Tuning a nanobody against a DUF2283 domain-containing protein

The target is a DUF2283 domain-containing protein from Bacillota, and the sequence used here may be just one domain of it.

Target sequence: MTRAPKIINNALTKYDKSHDVLHIFFFPELLSVDDEEFPGIVIRRAVRDDRITGITILDFSRKDEDLLNNLLPEFDFSGLHKQIIQ

Starting nanobody (VHH): DVQLVESGGGLVQPGGSLRLSCAASGFTFRITEMGWFRQAPGKEREFIGAIEVSSGSTFYAVSVKGRFTISRDNSKNTLYLQMNSLRPEDTAVYYCAAIVVDPNDPPNNATYWGQGTLVTVSS

A model of the two together, with the target as the first chain:
């Protein structure tokens, strides 16, 4: 059984309910640049090695979790709406 | 308020050297990394190199490795960029950047930028 989201659960998250924006931080201490690599999805990448240091999802409640999983396959967004939007 | 002020830019001949400084002030939180970027006319901003403040570990873009050296004076909160063997393609506005961590509100962690200092490498 693969029930728990594996990567997102270990990251710091902050949900801005009034604007429906989810911020996910993996390495908030690393110098990074932001890029909206997909519509409404901003990826922060470390300048040192291009690893993803954060993700910002606009209109989060309306983004399909399966779409997110397809766009960013190294992460598992399953169940995240229920975990965050409460 | 975090302020980053670059200095040391100017005109230098090819093959020459120049040392840039970036003085950091006004922060109440911890700077965790500092770095240098540059932007030539009509080009996107290019990463040059950075230093981890706590360890002193440095890393550089391939285009400048072996020619540029980053160092930091912890007692003065000053970042340096020593540029050697300068080439005309190094002509750009050079920017200092720092990431400031607020441990209580990570979404407000931000990269702060200086105003830039112009370096011109020309005969």
């Amino acid at each position: 059984m693969t029930r728990a989201p594996k990567i997102i659960n270990n990251a710091l998250t902050k949900y801005d309910k009034s604007h429906d924006v989810l911020h996910i931080f993996f390495f908030p201490e690393l110098l990074s640049v932001d890029d909206e690599e997909f519509p409404g999805i901003v990826i922060r990448r470390a300048v040192r090695d291009d690893r993803i240091t954060g993700i910002t999802i606009l209109d989060f409640s309306r983004k399909d979790e399966d779409l997110l999983n397809n766009l960013l396959p190294e992460f598992d967004f399953s169940g995240l709406h229920k975990q965050i939007i409460q | 308020d975090v302020q980053l002020v670059e200095s040391g830019g100017g005109l230098v001949q090819p093959g020459g050297s120049l040392r840039l400084s970036c003085a950091a002030s006004g922060f109440t939180f911890r700077i965790t990394e500092m770095g240098w970027f540059r932007q030539a006319p009509g080009k996107e901003r290019e990463f040059i190199g950075a230093i981890e403040v706590s360890s002193g570990s440095t890393f550089y873009a391939v285009s400048v490795k072996g020619r540029f050296t980053i160092s930091r004076d912890n007692s003065k909160n000053t970042l340096y960029l020593q540029m050697n063997s300068l080439r005309p393609e190094d002509t750009a506005v050079y920017y200092c950047a720092a990431i400031v961590v607020d441990p209580n509100d990570p979404p407000n962690n931000a990269t702060y930028w200086g105003q830039g200092t112009l370096v011109t490498v020309s005969s």

The site combines strand residues L12, T13, K14, F25 and V33 of the target with its loop residues P28, E29, L30, L31, V47 and R48. Numbering runs sequentially along each chain and follows no antibody scheme. All structures and effects on binding described here come from computation, with nothing measured at the bench.

In the starting model, binder T32 and E33 in CDR1 hydrogen-bond to the backbone of target E29 and L31, respectively. Binder F37, F47 and F59 together cover target L31, V33, V47 and R48, and binder E33 and E52 both form salt bridges with that arginine. CDR3 lies across target L12, K14, F25 and the stretch from P28 to L31. Every mutation is in the binder, and each mutant is built on, and compared with, the best design so far.

P107D, in CDR3, makes the modelled interaction weaker. The proline rests against target K14 and F25, whereas the aspartate version cannot be placed reliably on the target. An acid might seem a good partner for the lysine, but it is probably a poor neighbor for the phenylalanine ring.

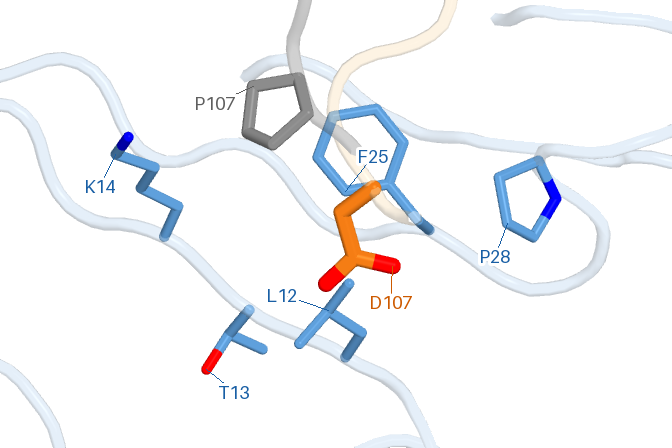
P107D, with the old side chain in gray, the new one in orange, and target L12, T13, K14, F25 and P28 in blue. Each close-up shows one of several predicted models, with close polar atoms joined by dashes; the text counts only contacts that most of the models share.

The CDR2 pair E52D/S57R ranks worse. Binder E52 lies against target R48 and forms a salt bridge with it, while S57 has no lasting contact. The mutant gives no trustworthy binding arrangement, and the effect of shortening the acid cannot be separated from that of adding an arginine.

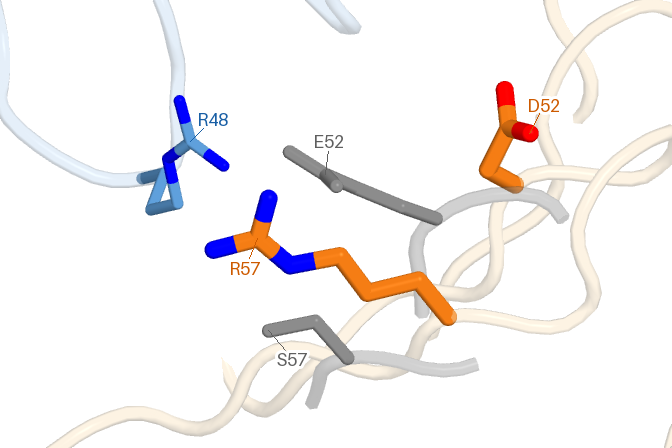
E52D and S57R beside target R48.

G35A, at the end of CDR1, is expected to reduce affinity. The glycine only grazes target L31, yet adding a methyl group leaves the model unsure how the proteins meet. There may simply be no room for a side chain here.

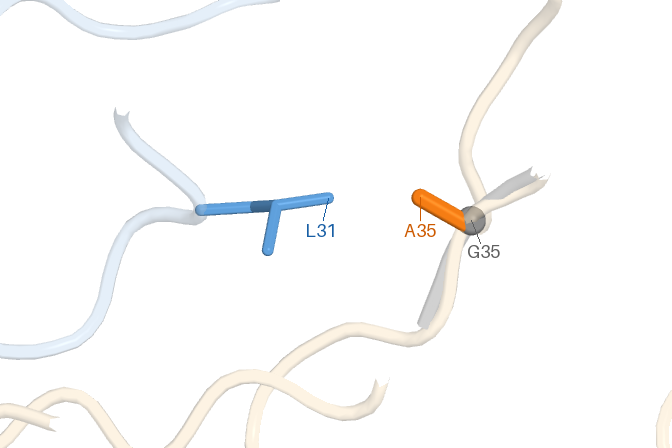
G35A near target L31.

With E52R, the modelled interaction gets stronger, and the mutation is carried forward. The salt bridge from this CDR2 position to target R48 disappears, and the new arginine lies against R48 despite their like charges. Elsewhere, binder S57 gains a backbone hydrogen bond to R48, and binder E33 loses its packing on target L30. Arginines can stack their flat guanidinium groups, which may offset the repulsion. Matching charges alone would not have anticipated this result.

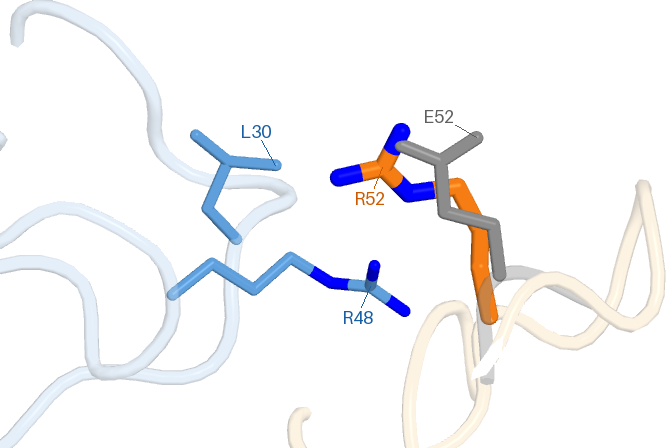
E52R with target L30 and R48.

I31P, in CDR1, ranks far better and joins E52R in the best design so far. Neither isoleucine nor proline holds a steady contact with the target, so the effect looks indirect. Binder E33 regains target L30, binder F37 packs against target L31, and binder P107 reaches target L12, although the S57 hydrogen bond is lost. Proline restricts the backbone and plausibly holds the loop in a shape that presents its neighbors well.

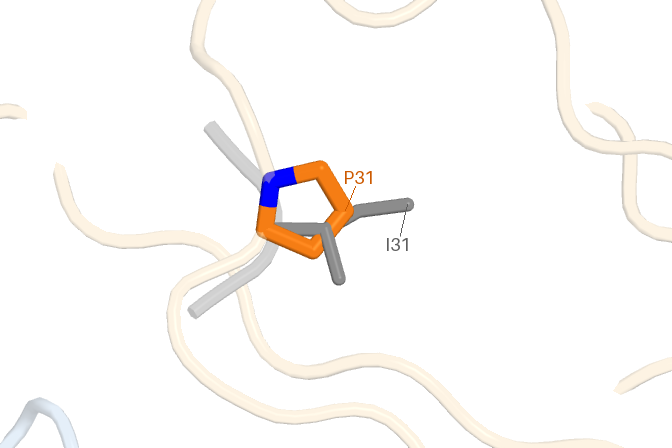
I31P in the binder, with no target residue near enough to draw.

G35V/A97S is computed to be strongly unfavorable. Binder G35 and A97, the latter at the base of CDR3, both just brush target L31, and the mutant has no dependable docking geometry. Crowding by valine would agree with the G35A result, but a polar serine near the leucine could also contribute.

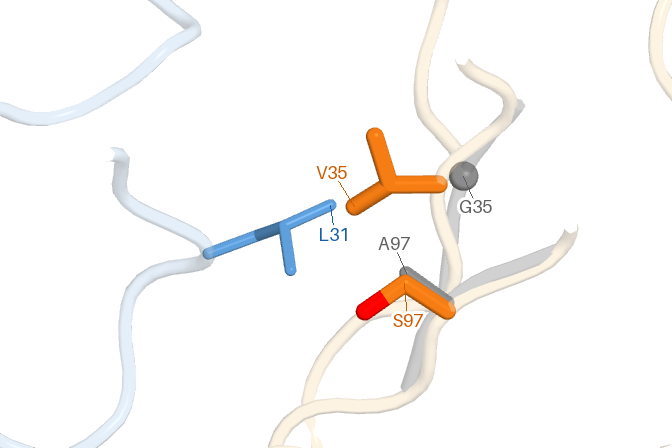
G35V and A97S around target L31.

N109T, in CDR3, weakens the modelled interaction. In the best design so far, the asparagine sits against target F25 and P28 and hydrogen-bonds to target R44. Threonine keeps the packing but bonds to the P28 backbone instead, and binder P106 loses target L12. The shorter, branched side chain may draw the loop into a less useful position.

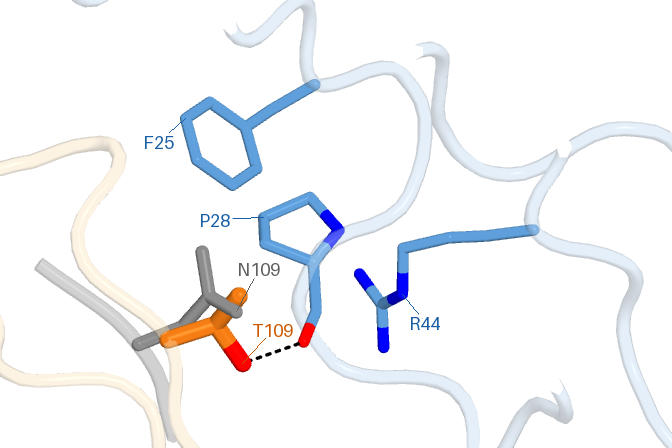
N109T with target F25, P28 and R44.

R52G/S57F ranks far worse. At this stage binder R52 makes only glancing contact with target E29, L30 and R48, as binder S57 does with R48. Even so, the mutant cannot be positioned with confidence. A more flexible CDR2, the missing arginine or the bulky new ring could each be responsible.

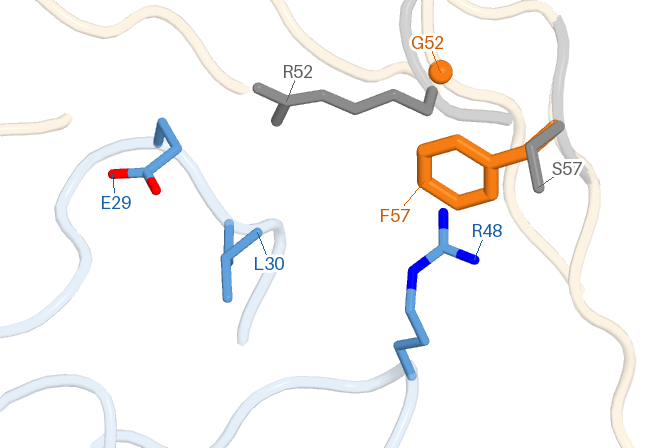
R52G and S57F with target E29, L30 and R48.

I99K, in CDR3, is expected to reduce affinity sharply. Isoleucine spans target E29, L30 and L31, while lysine keeps only L31. Binder N109 also loses its packing on target P28 and its hydrogen bond to target R44. In this version of the loop, trading a branched hydrophobic residue for a flexible, charged one appears to loosen the neighboring contacts too.

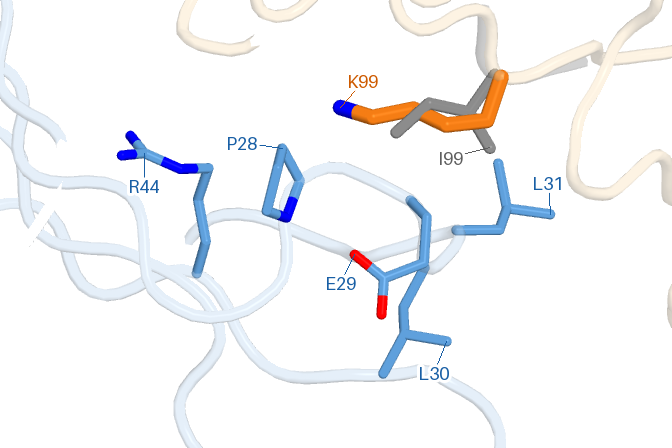
I99K with target P28, E29, L30, L31 and R44.

For E33W/P107H, the modelled interaction gets much weaker. Binder E33 packs against target L30 and L31, bonds to the L31 backbone and pairs with R48, while binder P107 covers target L12, K14 and F25. No convincing complex emerges with the two aromatic replacements. Tryptophan cannot reproduce the carboxylate's interactions, and histidine may fit its patch poorly, so the blame cannot be assigned to either alone.

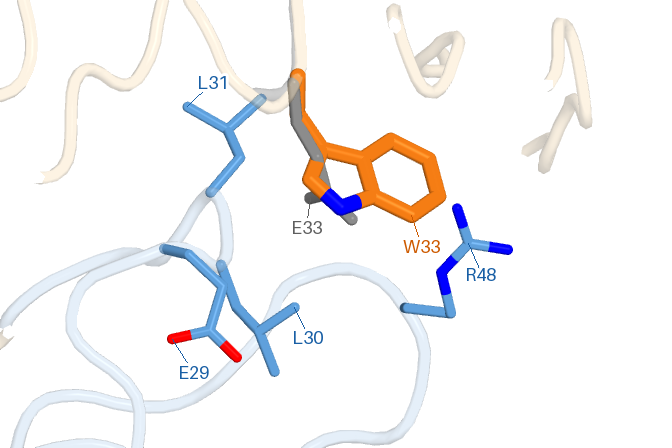
E33W with target E29, L30, L31 and R48.

G35T/N109Q also ranks far worse, and its placement on the target is uncertain. Threonine adds bulk where glycine skimmed target L31, and glutamine lengthens a side chain that met target F25, P28 and R44. Once again a side chain at position 35 accompanies a loss, though the longer amide may share the responsibility.

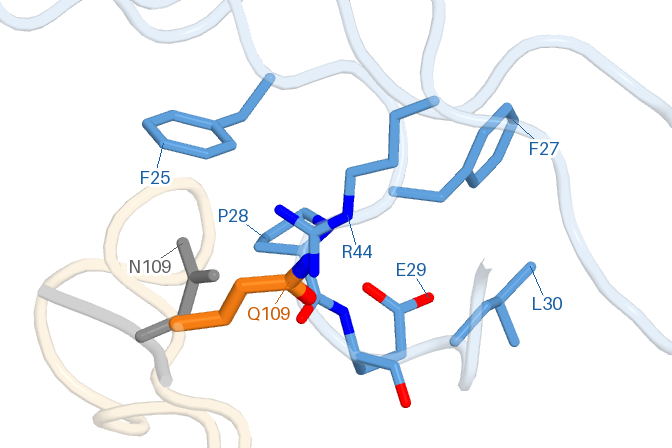
N109Q with target F25, F27, P28, E29, L30 and R44.

A50I, in CDR2, is computed to be highly unfavorable. Alanine makes only marginal contact with target L31, and the isoleucine mutant yields no reliable bound structure. A light contact can look like a cavity waiting to be filled, but the space here is probably too tight for a large, branched residue.

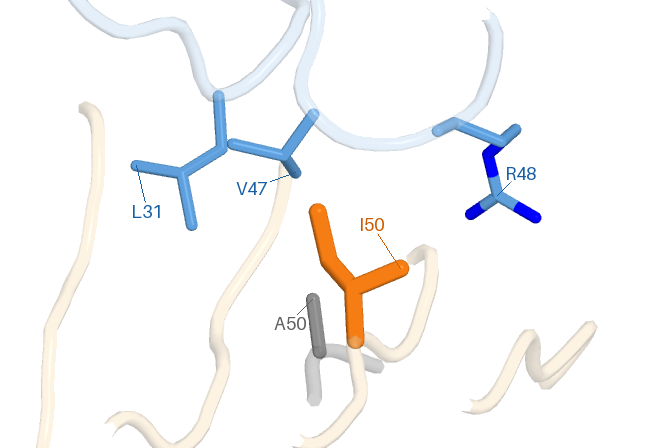
A50I with target L31, V47 and R48.

F59Y/T111V makes the modelled interaction much weaker. In CDR2, tyrosine lies against target V47 and R48 just as phenylalanine did. In CDR3, valine grazes target L31 and S32, where threonine grazed L31 and R44. Binder N109 loses its packing on target P28, but these modest changes do not explain so large a drop.

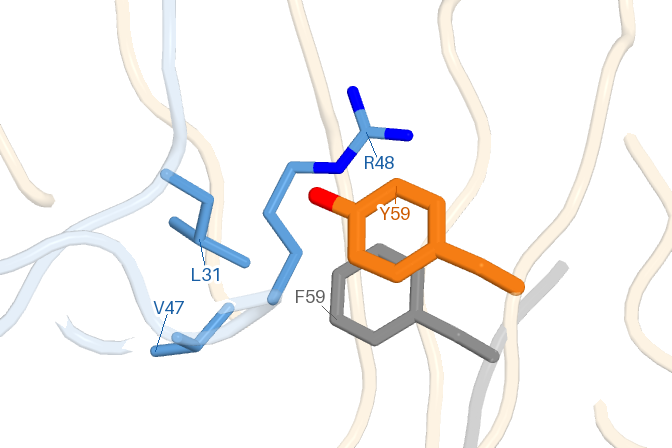
F59Y with target L31, V47 and R48.

T32Y, in CDR1, is expected to reduce affinity greatly. Threonine nestles against target E29 and hydrogen-bonds to its backbone, while the tyrosine version finds no well-defined fit. Both residues carry a hydroxyl, but tyrosine holds it at the far end of a ring, probably too far out to make the same bond.

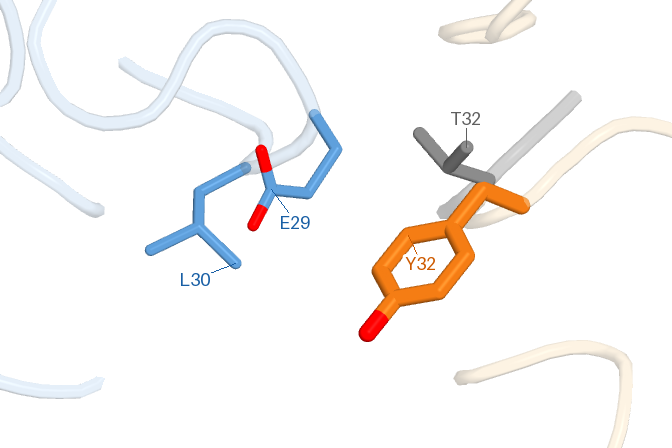
T32Y beside target E29 and L30.

R52K ranks far worse. The arginine's light contacts with target E29, L30 and R48 give way to a lysine with no stable partner. The binder shifts on the target, and its E33 loses target L30. Positive charge is evidently not enough, which suggests that the reach or hydrogen-bonding capacity of the guanidinium group matters.

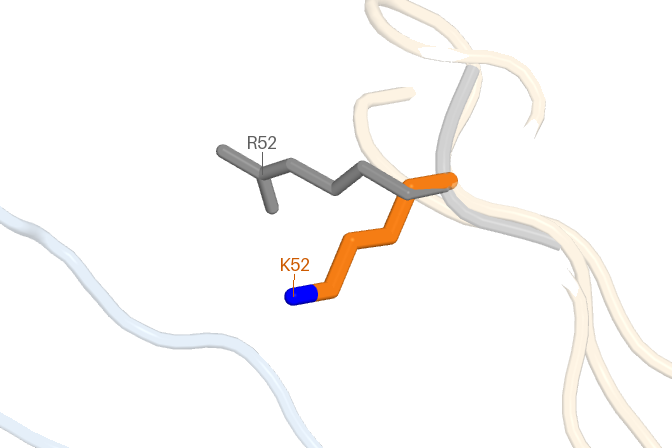
R52K in the binder, with no target residue near enough to draw.

I99L leaves the modelled interaction about the same, so isoleucine stays. Leucine covers the same target residues, E29, L30 and L31, as befits a side chain of equal size and similar hydrophobicity. Binder V101 loses target E29 and binder N109 loses target P28, at no clear cost.

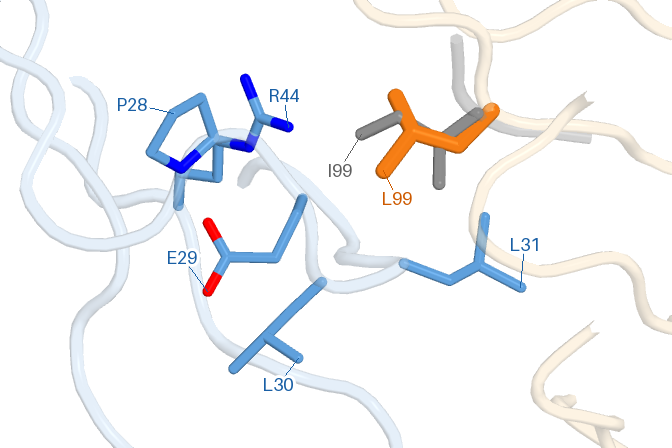
I99L with target P28, E29, L30, L31 and R44.

I99K/P107T is expected to enhance affinity, and both CDR3 mutations are kept. Lysine packs against target P28 and L31, where isoleucine met E29, L30 and L31. Threonine retains the proline's contacts with target L12, K14 and F25, and binder N109 loses its bond to target R44. Since I99K alone ranks far worse on the same background, P107T is what turns that result around. Removing the proline may let the loop accommodate the lysine, but the contacts do not settle this, and P107T is never tested alone.

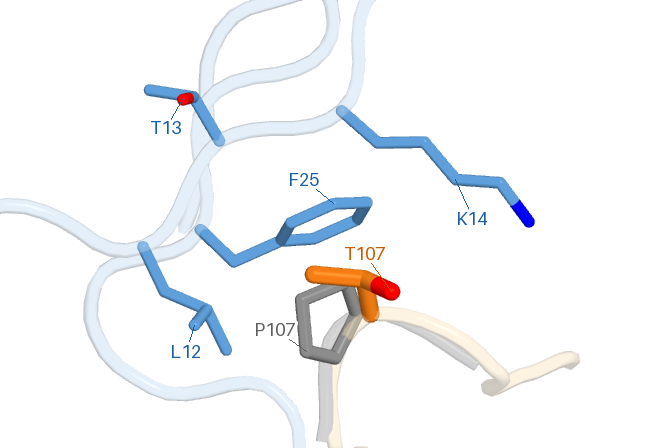
P107T with target L12, T13, K14 and F25.

The best design overall is I31P/E52R/I99K/P107T, which ranks far better than the start and has a confidently predicted interface.

Final sequence: DVQLVESGGGLVQPGGSLRLSCAASGFTFRPTEMGWFRQAPGKEREFIGAIRVSSGSTFYAVSVKGRFTISRDNSKNTLYLQMNSLRPEDTAVYYCAAKVVDPNDPTNNATYWGQGTLVTVSS

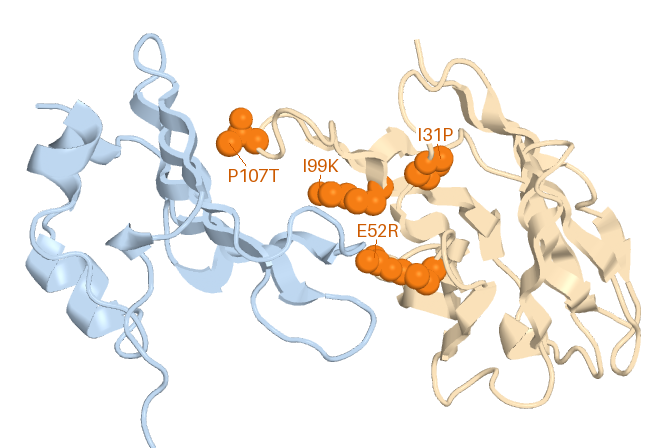
The whole final complex, with the target in pale blue, the binder in pale orange and the side chains that differ from the start as orange spheres.

Against this target, the predictions favor a binder that grips the loop from P28 to L31 through its backbone and covers the hydrophobic surface on either side. In the final model, binder T32 and R52 hydrogen-bond to the backbone of target E29, and binder E33 to that of target L31. That points to a small hydroxyl residue at binder position 32, glutamate at 33 and specifically arginine at 52, with proline at 31 apparently supporting them. The binder's phenylalanines at 37, 47 and 59 supply the aromatic surface for target L31, V33, V47 and R48.

In CDR3, the models favor a compact, uncharged residue at 107 over target L12, K14 and F25, and asparagine at 109 against target F25 and P28, with binder V101 and P106 adding nonpolar packing. Positions 99 and 107 are best chosen together: isoleucine or leucine suits P107, while lysine is favored only alongside T107. The predictions argue against larger residues at binder positions 35 and 50 near target L31, a bulky ring at 32 and aspartate at 107. They also caution against treating a lightly contacting position as free to change, since some of the largest computed effects arise at residues that hardly reach the target.